# A helical minibinder against a Pirellulaceae DUF3806 protein

The target is a DUF3806 domain-containing protein from Pirellulaceae, possibly a single domain of it: MEPVDIRRDTETYCNLMNAYLLAQVAELDATLQQNGIEDQGIRKSICAQFGMSMGQVFDMGWIGVSGERFHPLLMFSEKYLDDAATPIGEVGPLEGPTREDDFHAMAVEAVSTFYDDLQGDLARVPYGALDEEL

The starting design is a 92-residue minibinder: MTKKEKRGTIQIAAYQYAFATKRVKKVQYEHGELDFDEVFSDRDELQNLVIFLIGFGDELTDEELLGYFEEAERLFDEIMDLYYELVEEAAQ

The two are predicted to dock like this:
């Protein structure tokens, strides 16, 4: 079984991190609206708080399991791993974190991007479902 | 102030929060036996202020926003002072 290569390009990873954080804000905003949180100021505050908290998990956090510490790492793949016949090595190089990652700071910028630059419009956020491949 | 200037001011406060938190958390990870109550109390105040500014900053006058930003800077400076004390204590 071949190992999966990990690419460590700061600019590429930073762009992916920012896109992920923007999608996260958009999805949480939609969830809050669906659950009756009508005040945009409250939704922005919740998105910022959640984004900063989860960003700290990626930047300097750990998960304890059976007395061991594990640092979560967010990676990005161009290809899906869900093809039943696809070997893990064919996922291609993963885009992996660098030492310059700053998820918890960038989470706040993502909130401003979504609400101020994109006017809170989920349709403007560039992400999509996998089924468009077909 | 323009909308871009207000956004930039709020983002500086967010950066200060993140900068300070990362440093304090690193000392806590390496020297968990030290007392972090005071520095985390100030960190929590700064976090609440940043969250408030993001959520409701557009409803503030320029004077109100800058007043909150000055308080954020005061909290940041206090946190950094406490951080350096912790670093010095950790080096013993």
């Amino acid at each position: 079984m071949e190992p999966v290569d990990i690419r460590r390009d700061t600019e590429t990873y930073c762009n992916l991190m920012n896109a992920y954080l923007l999608a996260q804000v958009a999805e949480l905003d939609a969830t809050l609206q669906q659950n009756g949180i009508e005040d945009q100021g409250i939704r922005k505050s919740i998105c910022a708080q959640f984004g900063m908290s989860m960003g700290q998990v990626f930047d300097m956090g750990w998960i304890g399991v059976s007395g061991e510490r594990f640092h979560p790492l967010l990676m990005f793949s161009e290809k899906y791993l869900d093809d039943a016949a696809t070997p893990i090595g064919e996922v291609g190089p993963l885009e992996g974190p660098t030492r310059e990652d700053d998820f918890h700071a960038m989470a706040v910028e993502a909130v401003s991007t979504f609400y101020d630059d994109l006017q809170g419009d989920l349709a403007r956020v560039p992400y999509g479902a996998l089924d468009e491949e077909l | 102030m323009t909308k871009k200037e207000k956004r930039g001011t709020i983002q500086i406060a967010a950066y200060q929060y993140a900068f300070a938190t990362k440093r304090v958390k690193k000392v806590q990870y390496e020297h968990g036996e030290l007392d972090f109550d005071e520095v985390f109390s100030d960190r929590d105040e700064l976090q609440n202020l940043v969250i408030f500014l993001i959520g409701f900053g557009d409803e503030l006058t320029d004077e109100e926003l800058l007043g909150y930003f000055e308080e954020a800077e005061r909290l940041f400076d206090e946190i950094m002072d406490l951080y350096y004390e912790l670093v010095e204590e950790a080096a013993q």

The site is mostly helical. One stretch of the target runs from Gly41 to Gln56 and includes Ala48 and Met52. Another runs from His104 to Asp117, with nonpolar Val108 and Val111 among several acidic residues. Target Met60, Trp62 and Arg69 extend the site onto a loop and a strand. The binder engages this surface with two helices: helix 1 supplies contacts from Arg7 to Tyr29, and helix 2 contributes Ile51, Ile54, Phe56 and Asp58.

All structures and binding outcomes here are computational predictions, and none has been measured. Each variant is built on and compared with the reference, the best design up to that point. Mutations always refer to the binder.

## The flanks of the site and the nonpolar patch

Gln47→Phe with Asp58→Leu ranks far lower than the starting design. In the reference, binder Gln47 only grazes target Met52 and Ser53, while binder Asp58 forms a salt bridge with target Lys44 and lies near the like charge of target Asp116. The variant makes both positions hydrophobic and cannot be placed reliably on the target, so neither mutation can be singled out.

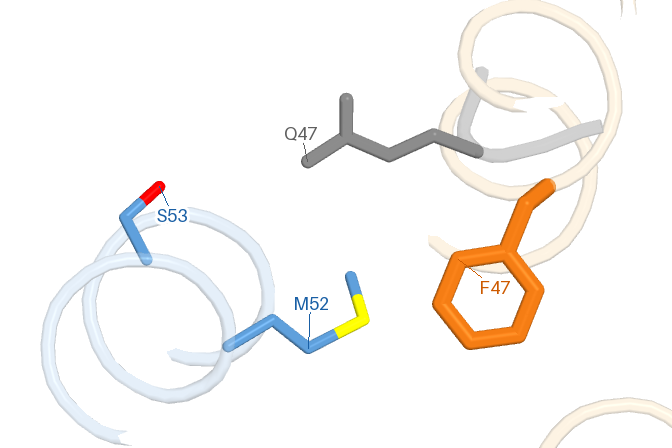
Gln47→Phe, overlaid on the reference pose near target Met52 and Ser53, with the old side chain gray, the new one orange and target residues blue. Here and below, any dashes link polar atoms that lie close in one sampled model; some don't hold up in repeat predictions, and the text doesn't count them.

Lys25→His with Ile54→Leu gives a poorer predicted binder. Binder Lys25 normally rests against target Met60, and binder Ile54 fills the nonpolar patch of target Ala48, Val108 and Val111. The model finds no convincing arrangement for the variant. Leucine's different branching may suit the patch less well, or histidine may lack lysine's reach.

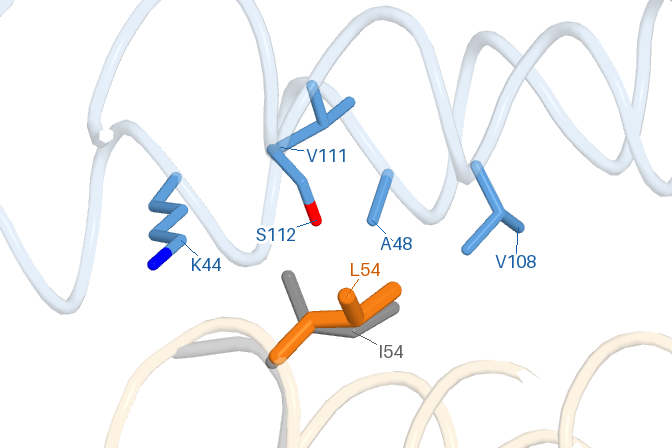
Ile54→Leu among target Lys44, Ala48, Val108, Val111 and Ser112.

With Lys22→Gly and Lys25→Phe, the design is less likely to bind, by the model. Both binder lysines lie against target Met60 in the reference, and the variant's own contacts are uncertain. Glycine removes a side chain and tends to destabilize helices, while phenylalanine puts a rigid ring in place of a flexible chain. Either could contribute.

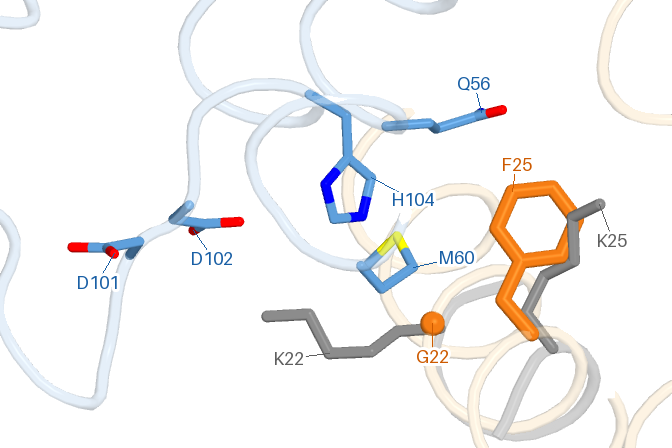
Lys22→Gly and Lys25→Phe with target Gln56, Met60, Asp101, Asp102 and His104.

Ile54→Glu alone is predicted to bind far more weakly. Besides filling the nonpolar patch, the isoleucine makes a backbone hydrogen bond to target Lys44. No dependable complex emerges with glutamate, probably because burying a carboxylate against alanine and valines is costly.

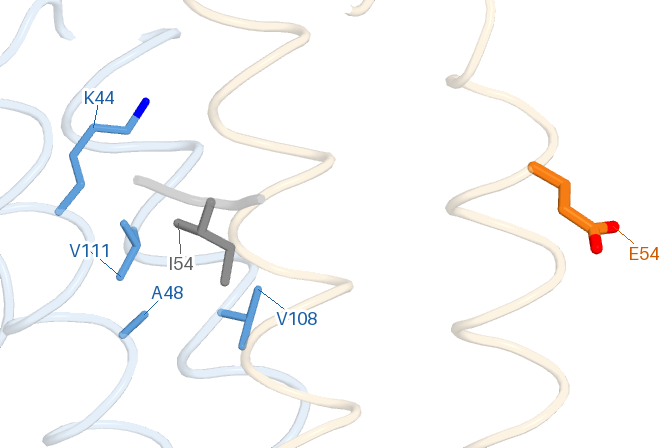
Ile54→Glu, overlaid on the reference pose, with target Lys44, Ala48, Val108 and Val111.

Phe56→Tyr leaves the ranking about the same, and the reference stands. Phenylalanine covers target Gly41 and Ile42, whereas tyrosine keeps only the Gly41 contact. The added hydroxyl appears tolerated but finds no hydrogen-bond partner on the target.

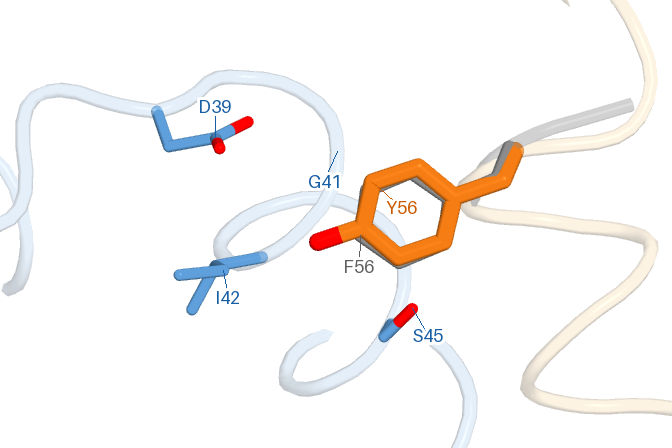
Phe56→Tyr beside target Asp39, Gly41, Ile42 and Ser45.

Arg7→His ranks lower. The arginine lies along target Ser112, hydrogen-bonds to target Thr113 and forms a salt bridge with target Asp117. The variant's placement is uncertain, but a short, mostly neutral histidine is unlikely to reproduce that mix of reach and charge.

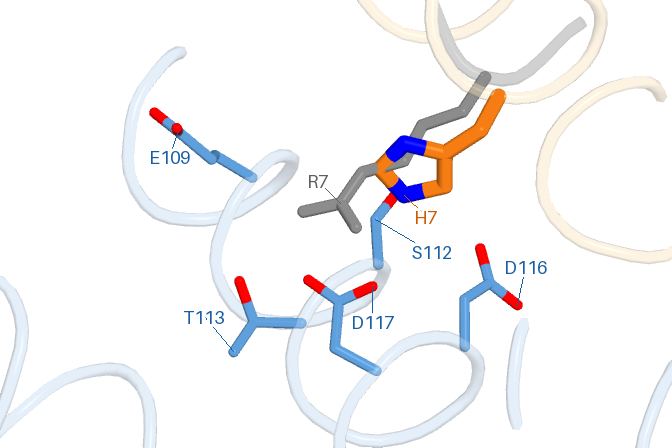
Arg7→His facing target Glu109, Ser112, Thr113, Asp116 and Asp117.

## The center, around target Gln49, Met52 and His104

Ile51→Ala is a far better predicted binder and becomes the reference. Alanine keeps the backbone hydrogen bond to target Ser45 and the contacts with target Ser45 and Gln49, giving up only target Met52. Elsewhere, binder Gln11 gains a hydrogen bond to the backbone of target Ala105, binder Thr21 meets target His104, and binder Lys25 reaches target Trp62, although binder Asp58 loses its salt bridge. These gains along helix 1 suggest that the smaller side chain lets the whole binder settle into a better position.

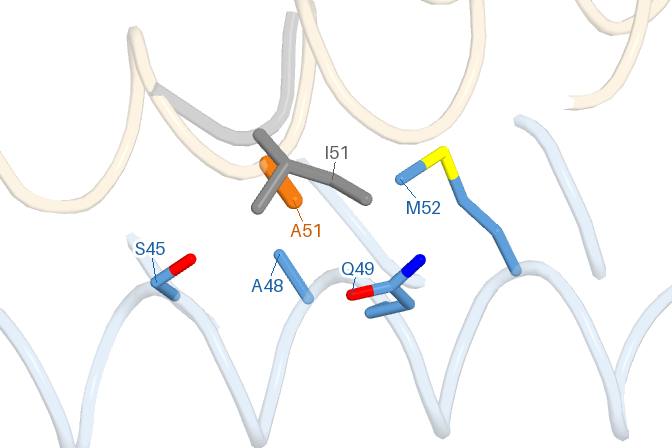
Ile51→Ala opposite target Ser45, Ala48, Gln49 and Met52.

On the Ala51 reference, Lys25→Arg with Gln47→Tyr ranks far lower. Binder Gln47 is well engaged in this reference, touching target Gln49 and Met52 and hydrogen-bonding to the target's Gln49 backbone and Ser53. Tyrosine retains only the Met52 contact, and the new arginine leaves target Met60 and Trp62 for target Gln56. Binder Arg7 also loses a salt bridge to target Glu109, and binder Gln11 its bond to target Ala105. The scattered losses suggest a shifted binder, which either mutation could cause.

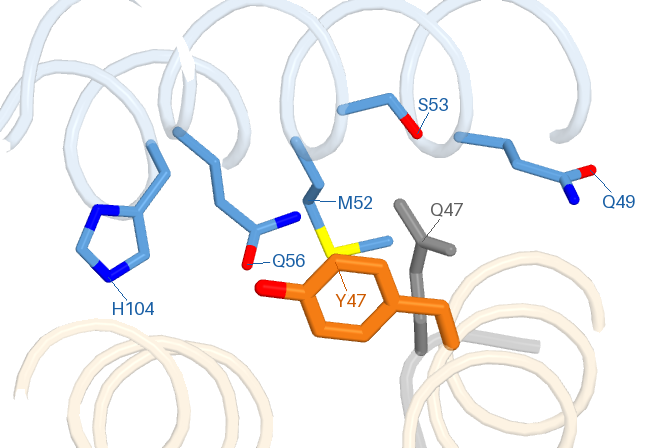
Gln47→Tyr with target Gln49, Met52, Ser53, Gln56 and His104.

Gln11→Asn with Gln47→Phe is predicted to bind more weakly. The shorter asparagine hydrogen-bonds to target Glu109 instead of the backbone of target Ala105. Phenylalanine stays against target Gln49 and Met52 but cannot make glutamine's hydrogen bonds, and neighboring binder Asn48 loses its bond to target Gln49. Both positions change their polar contacts, so the cause remains unresolved.

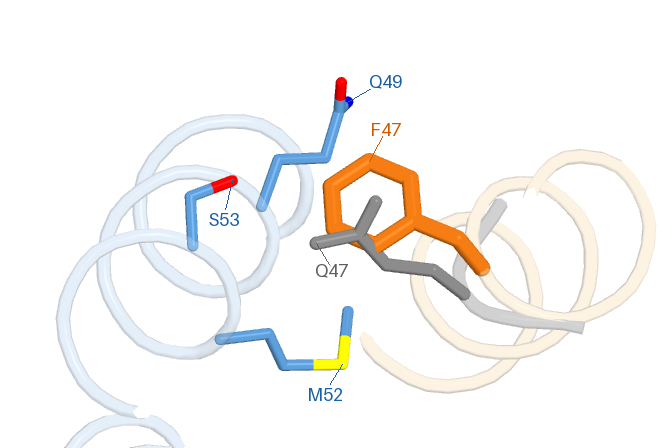
Gln47→Phe against target Gln49, Met52 and Ser53.

Tyr17→Val with Asn48→Thr ranks about level with the reference and is not carried forward. Binder Tyr17 touches target Met52 and His104, and valine keeps the His104 contact. Threonine preserves asparagine's hydrogen bond to target Gln49. Some hydrogen bonds disappear elsewhere, yet in this pairing the large ring seems dispensable.

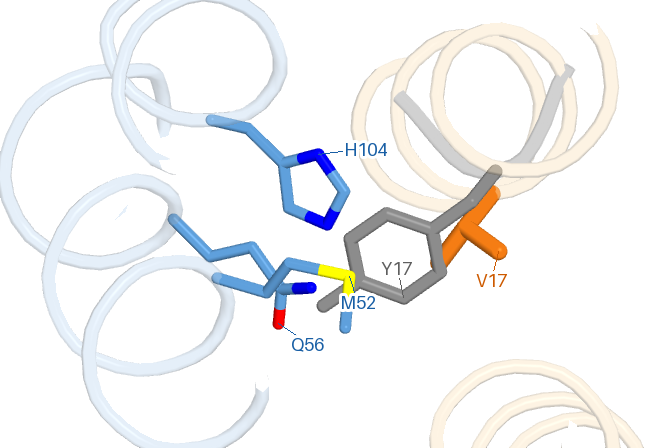
Tyr17→Val near target Met52, Gln56 and His104.

By the model, Tyr17→Leu is far less likely to bind. Leucine does the opposite of valine, keeping target Met52 and losing target His104. Along helix 1, binder Arg7 loses its salt bridge to target Glu109, binder Gln11 its bond to target Ala105, and binder Lys25 its contact with target Trp62. The comparison suggests that His104 is the more important partner for binder position 17.

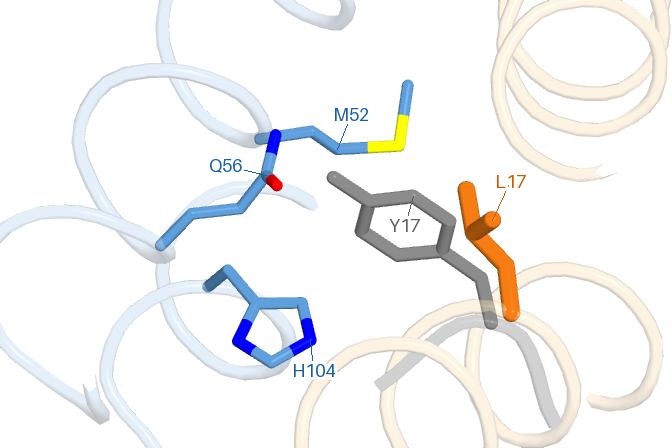
Tyr17→Leu near target Met52, Gln56 and His104.

## Helix 2 near target Ser45, and the adjoining surface

Gly55→Ser with Phe56→Ile makes a much poorer predicted binder. Binder Gly55 sits just within reach of target Gly41, Lys44 and Ser45, and the variant has no trustworthy bound structure. Serine may crowd this approach, or the β-branched isoleucine may fail to cover target Gly41 as an aromatic ring does.

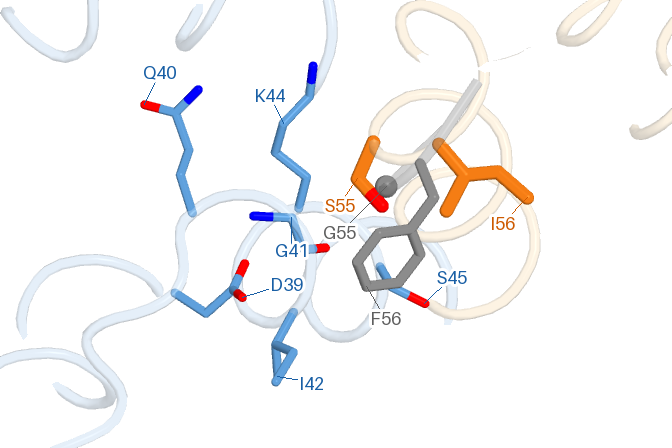
Gly55→Ser and Phe56→Ile, overlaid on the reference pose, with target Asp39, Gln40, Gly41, Ile42, Lys44 and Ser45.

Phe52→Leu ranks lower. Both side chains make only marginal contact with target Ser45, so the interface contacts do not explain the result.

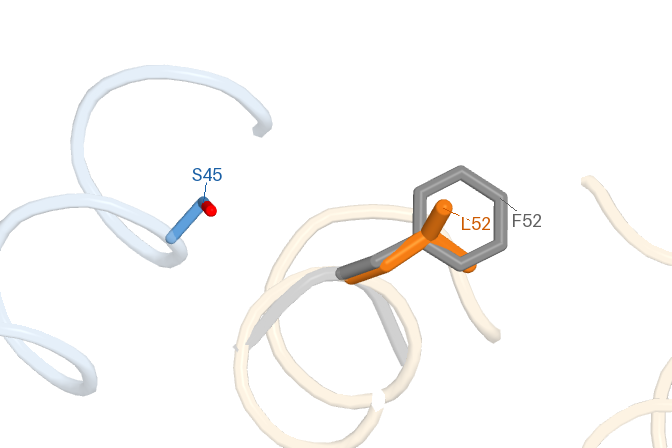
Phe52→Leu beside target Ser45.

Tyr17→His with Ile54→Val is predicted to bind more tightly, and both mutations join Ala51 in the reference. Histidine gives up target Met52 but stays against target His104 and adds a hydrogen bond to it. Valine holds target Ala48 and Val111 while dropping isoleucine's contacts with target Lys44 and Val108. Binder Ala18 and Tyr29 lose hydrogen bonds to target His104 and His71, respectively. The new polar contact and a more compact fit in the patch are both plausible benefits, but neither mutation is tested alone.

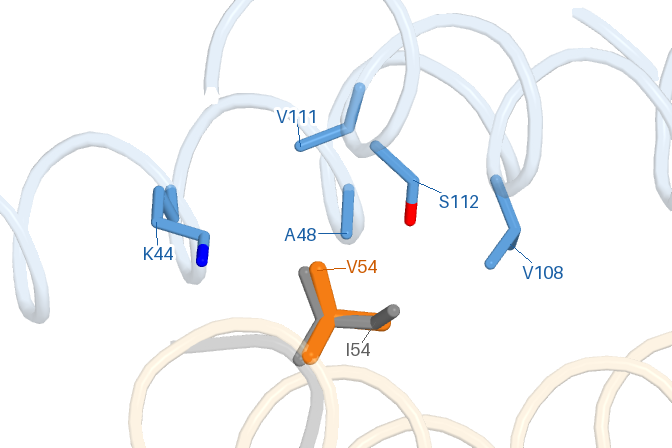
Ile54→Val among target Lys44, Ala48, Val108, Val111 and Ser112.

## Polar side chains along both helices

Asp35→Asn with Arg43→Leu has little effect on the ranking and is not kept. Binder position 35 lies in a loop and makes no consistent target contact in either form. Leucine loses the hydrogen bond from binder Arg43 to target Gln56, while binder Arg7 gains one to target Thr113. The lost bond may be minor or may be offset.

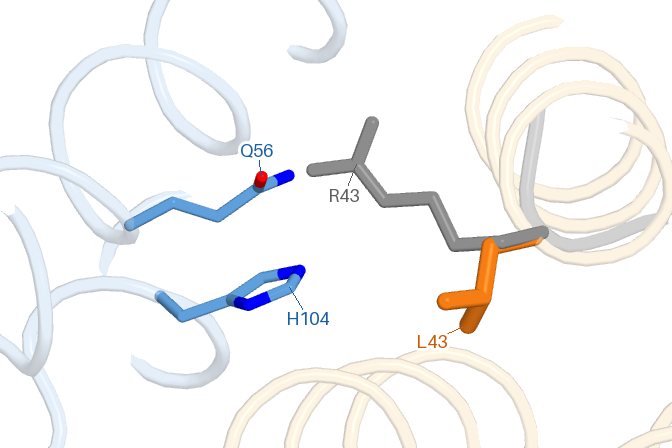
Arg43→Leu near target Gln56 and His104.

Lys22→Leu ranks far lower. The lysine lies against target Met60, and with leucine the model cannot settle on a binding mode. Leucine ordinarily suits a methionine neighbor, so that contact alone does not explain the drop. Lysine's length or its charge may matter, since the target's loops carry acidic residues such as Asp101. That would also fit the earlier glycine variant.

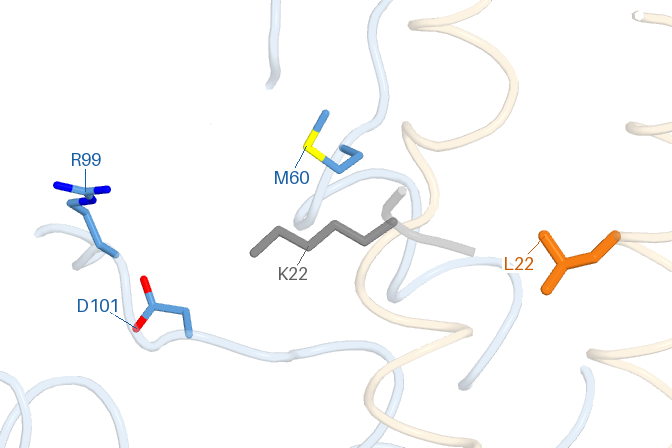
Lys22→Leu, overlaid on the reference pose, with target Met60, Arg99 and Asp101.

Gln47→Leu is about as likely to bind as the reference, by the model, and glutamine stays. Leucine maintains contact with target Gln49 and Met52 without the hydrogen bonds, and binder Val54 picks up target Val108. Those bonds therefore seem optional. If position 47 contributes to the lower ranks of the aromatic variants, bulk or shape is the likelier reason.

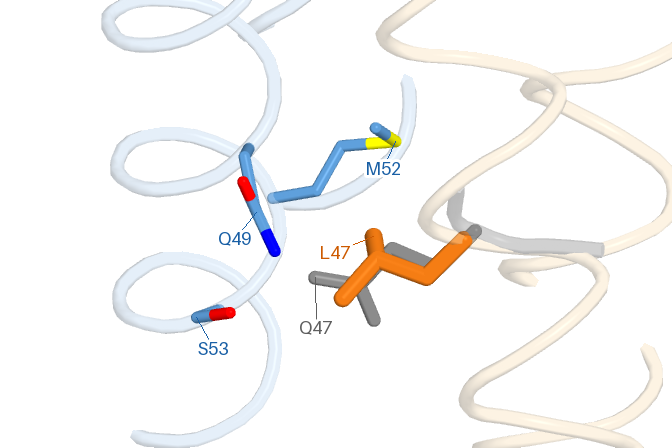
Gln47→Leu against target Gln49, Met52 and Ser53.

With Gln11→Lys, predicted binding is essentially unchanged, and the reference holds. Glutamine's hydrogen bonds to target Ala105 and Glu109 give way to a glancing contact with Glu109, with no salt bridge. The contacts do not show why this loss costs so little.

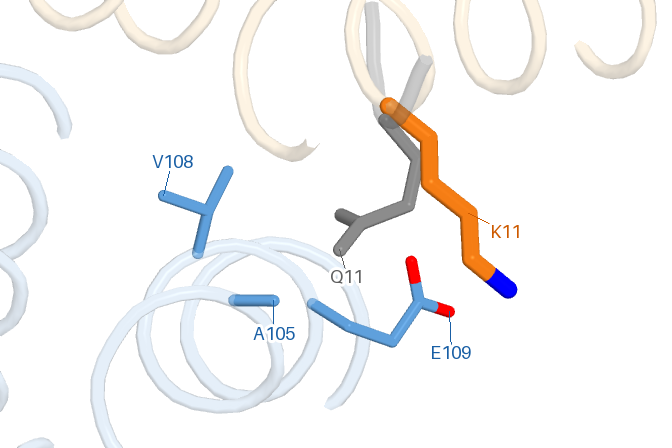
Gln11→Lys beside target Ala105, Val108 and Glu109.

## The whole interface

The best design carries Tyr17→His, Ile51→Ala and Ile54→Val. It ranks far higher than the start, and its interface is predicted with confidence.

Its sequence is: MTKKEKRGTIQIAAYQHAFATKRVKKVQYEHGELDFDEVFSDRDELQNLVAFLVGFGDELTDEELLGYFEEAERLFDEIMDLYYELVEEAAQ

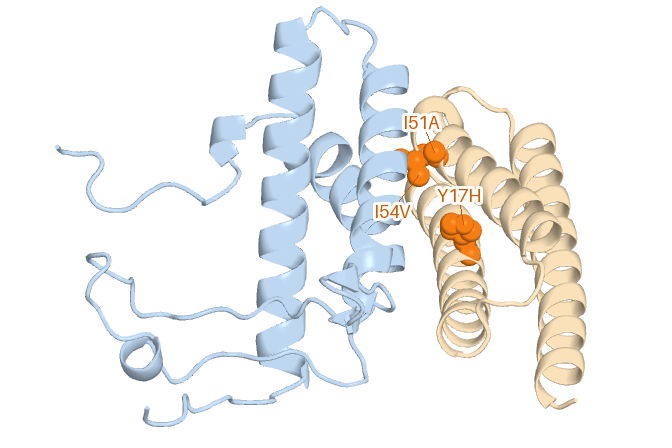
The final complex, with the target pale blue, the binder pale orange and side chains that differ from the start as orange spheres.

On binder helix 2, the predictions favor compact nonpolar side chains at the center. Alanine at 51, facing target Ser45 and Gln49, is the clearest single gain. Position 54 suits valine or isoleucine against target Ala48 and Val111. Position 47 accepts glutamine or leucine, and position 56 either phenylalanine or tyrosine.

On binder helix 1, they favor arginine at 7 toward target Glu109 and Asp117, lysine at 22 beside target Met60, and a residue at 17 that keeps hold of target His104, as histidine does. Binder positions 11, 35, 43 and 48 each tolerate at least one alternative.

The predictions argue against isoleucine's bulk at binder position 51, a negative charge at 54, histidine at 7, and leucine at 17, 22 or 52. Aromatic residues at 47, replacements for Lys25, and the Gly55→Ser and Phe56→Ile pair also appear only in lower-ranked variants, though that evidence comes entirely from combined mutations.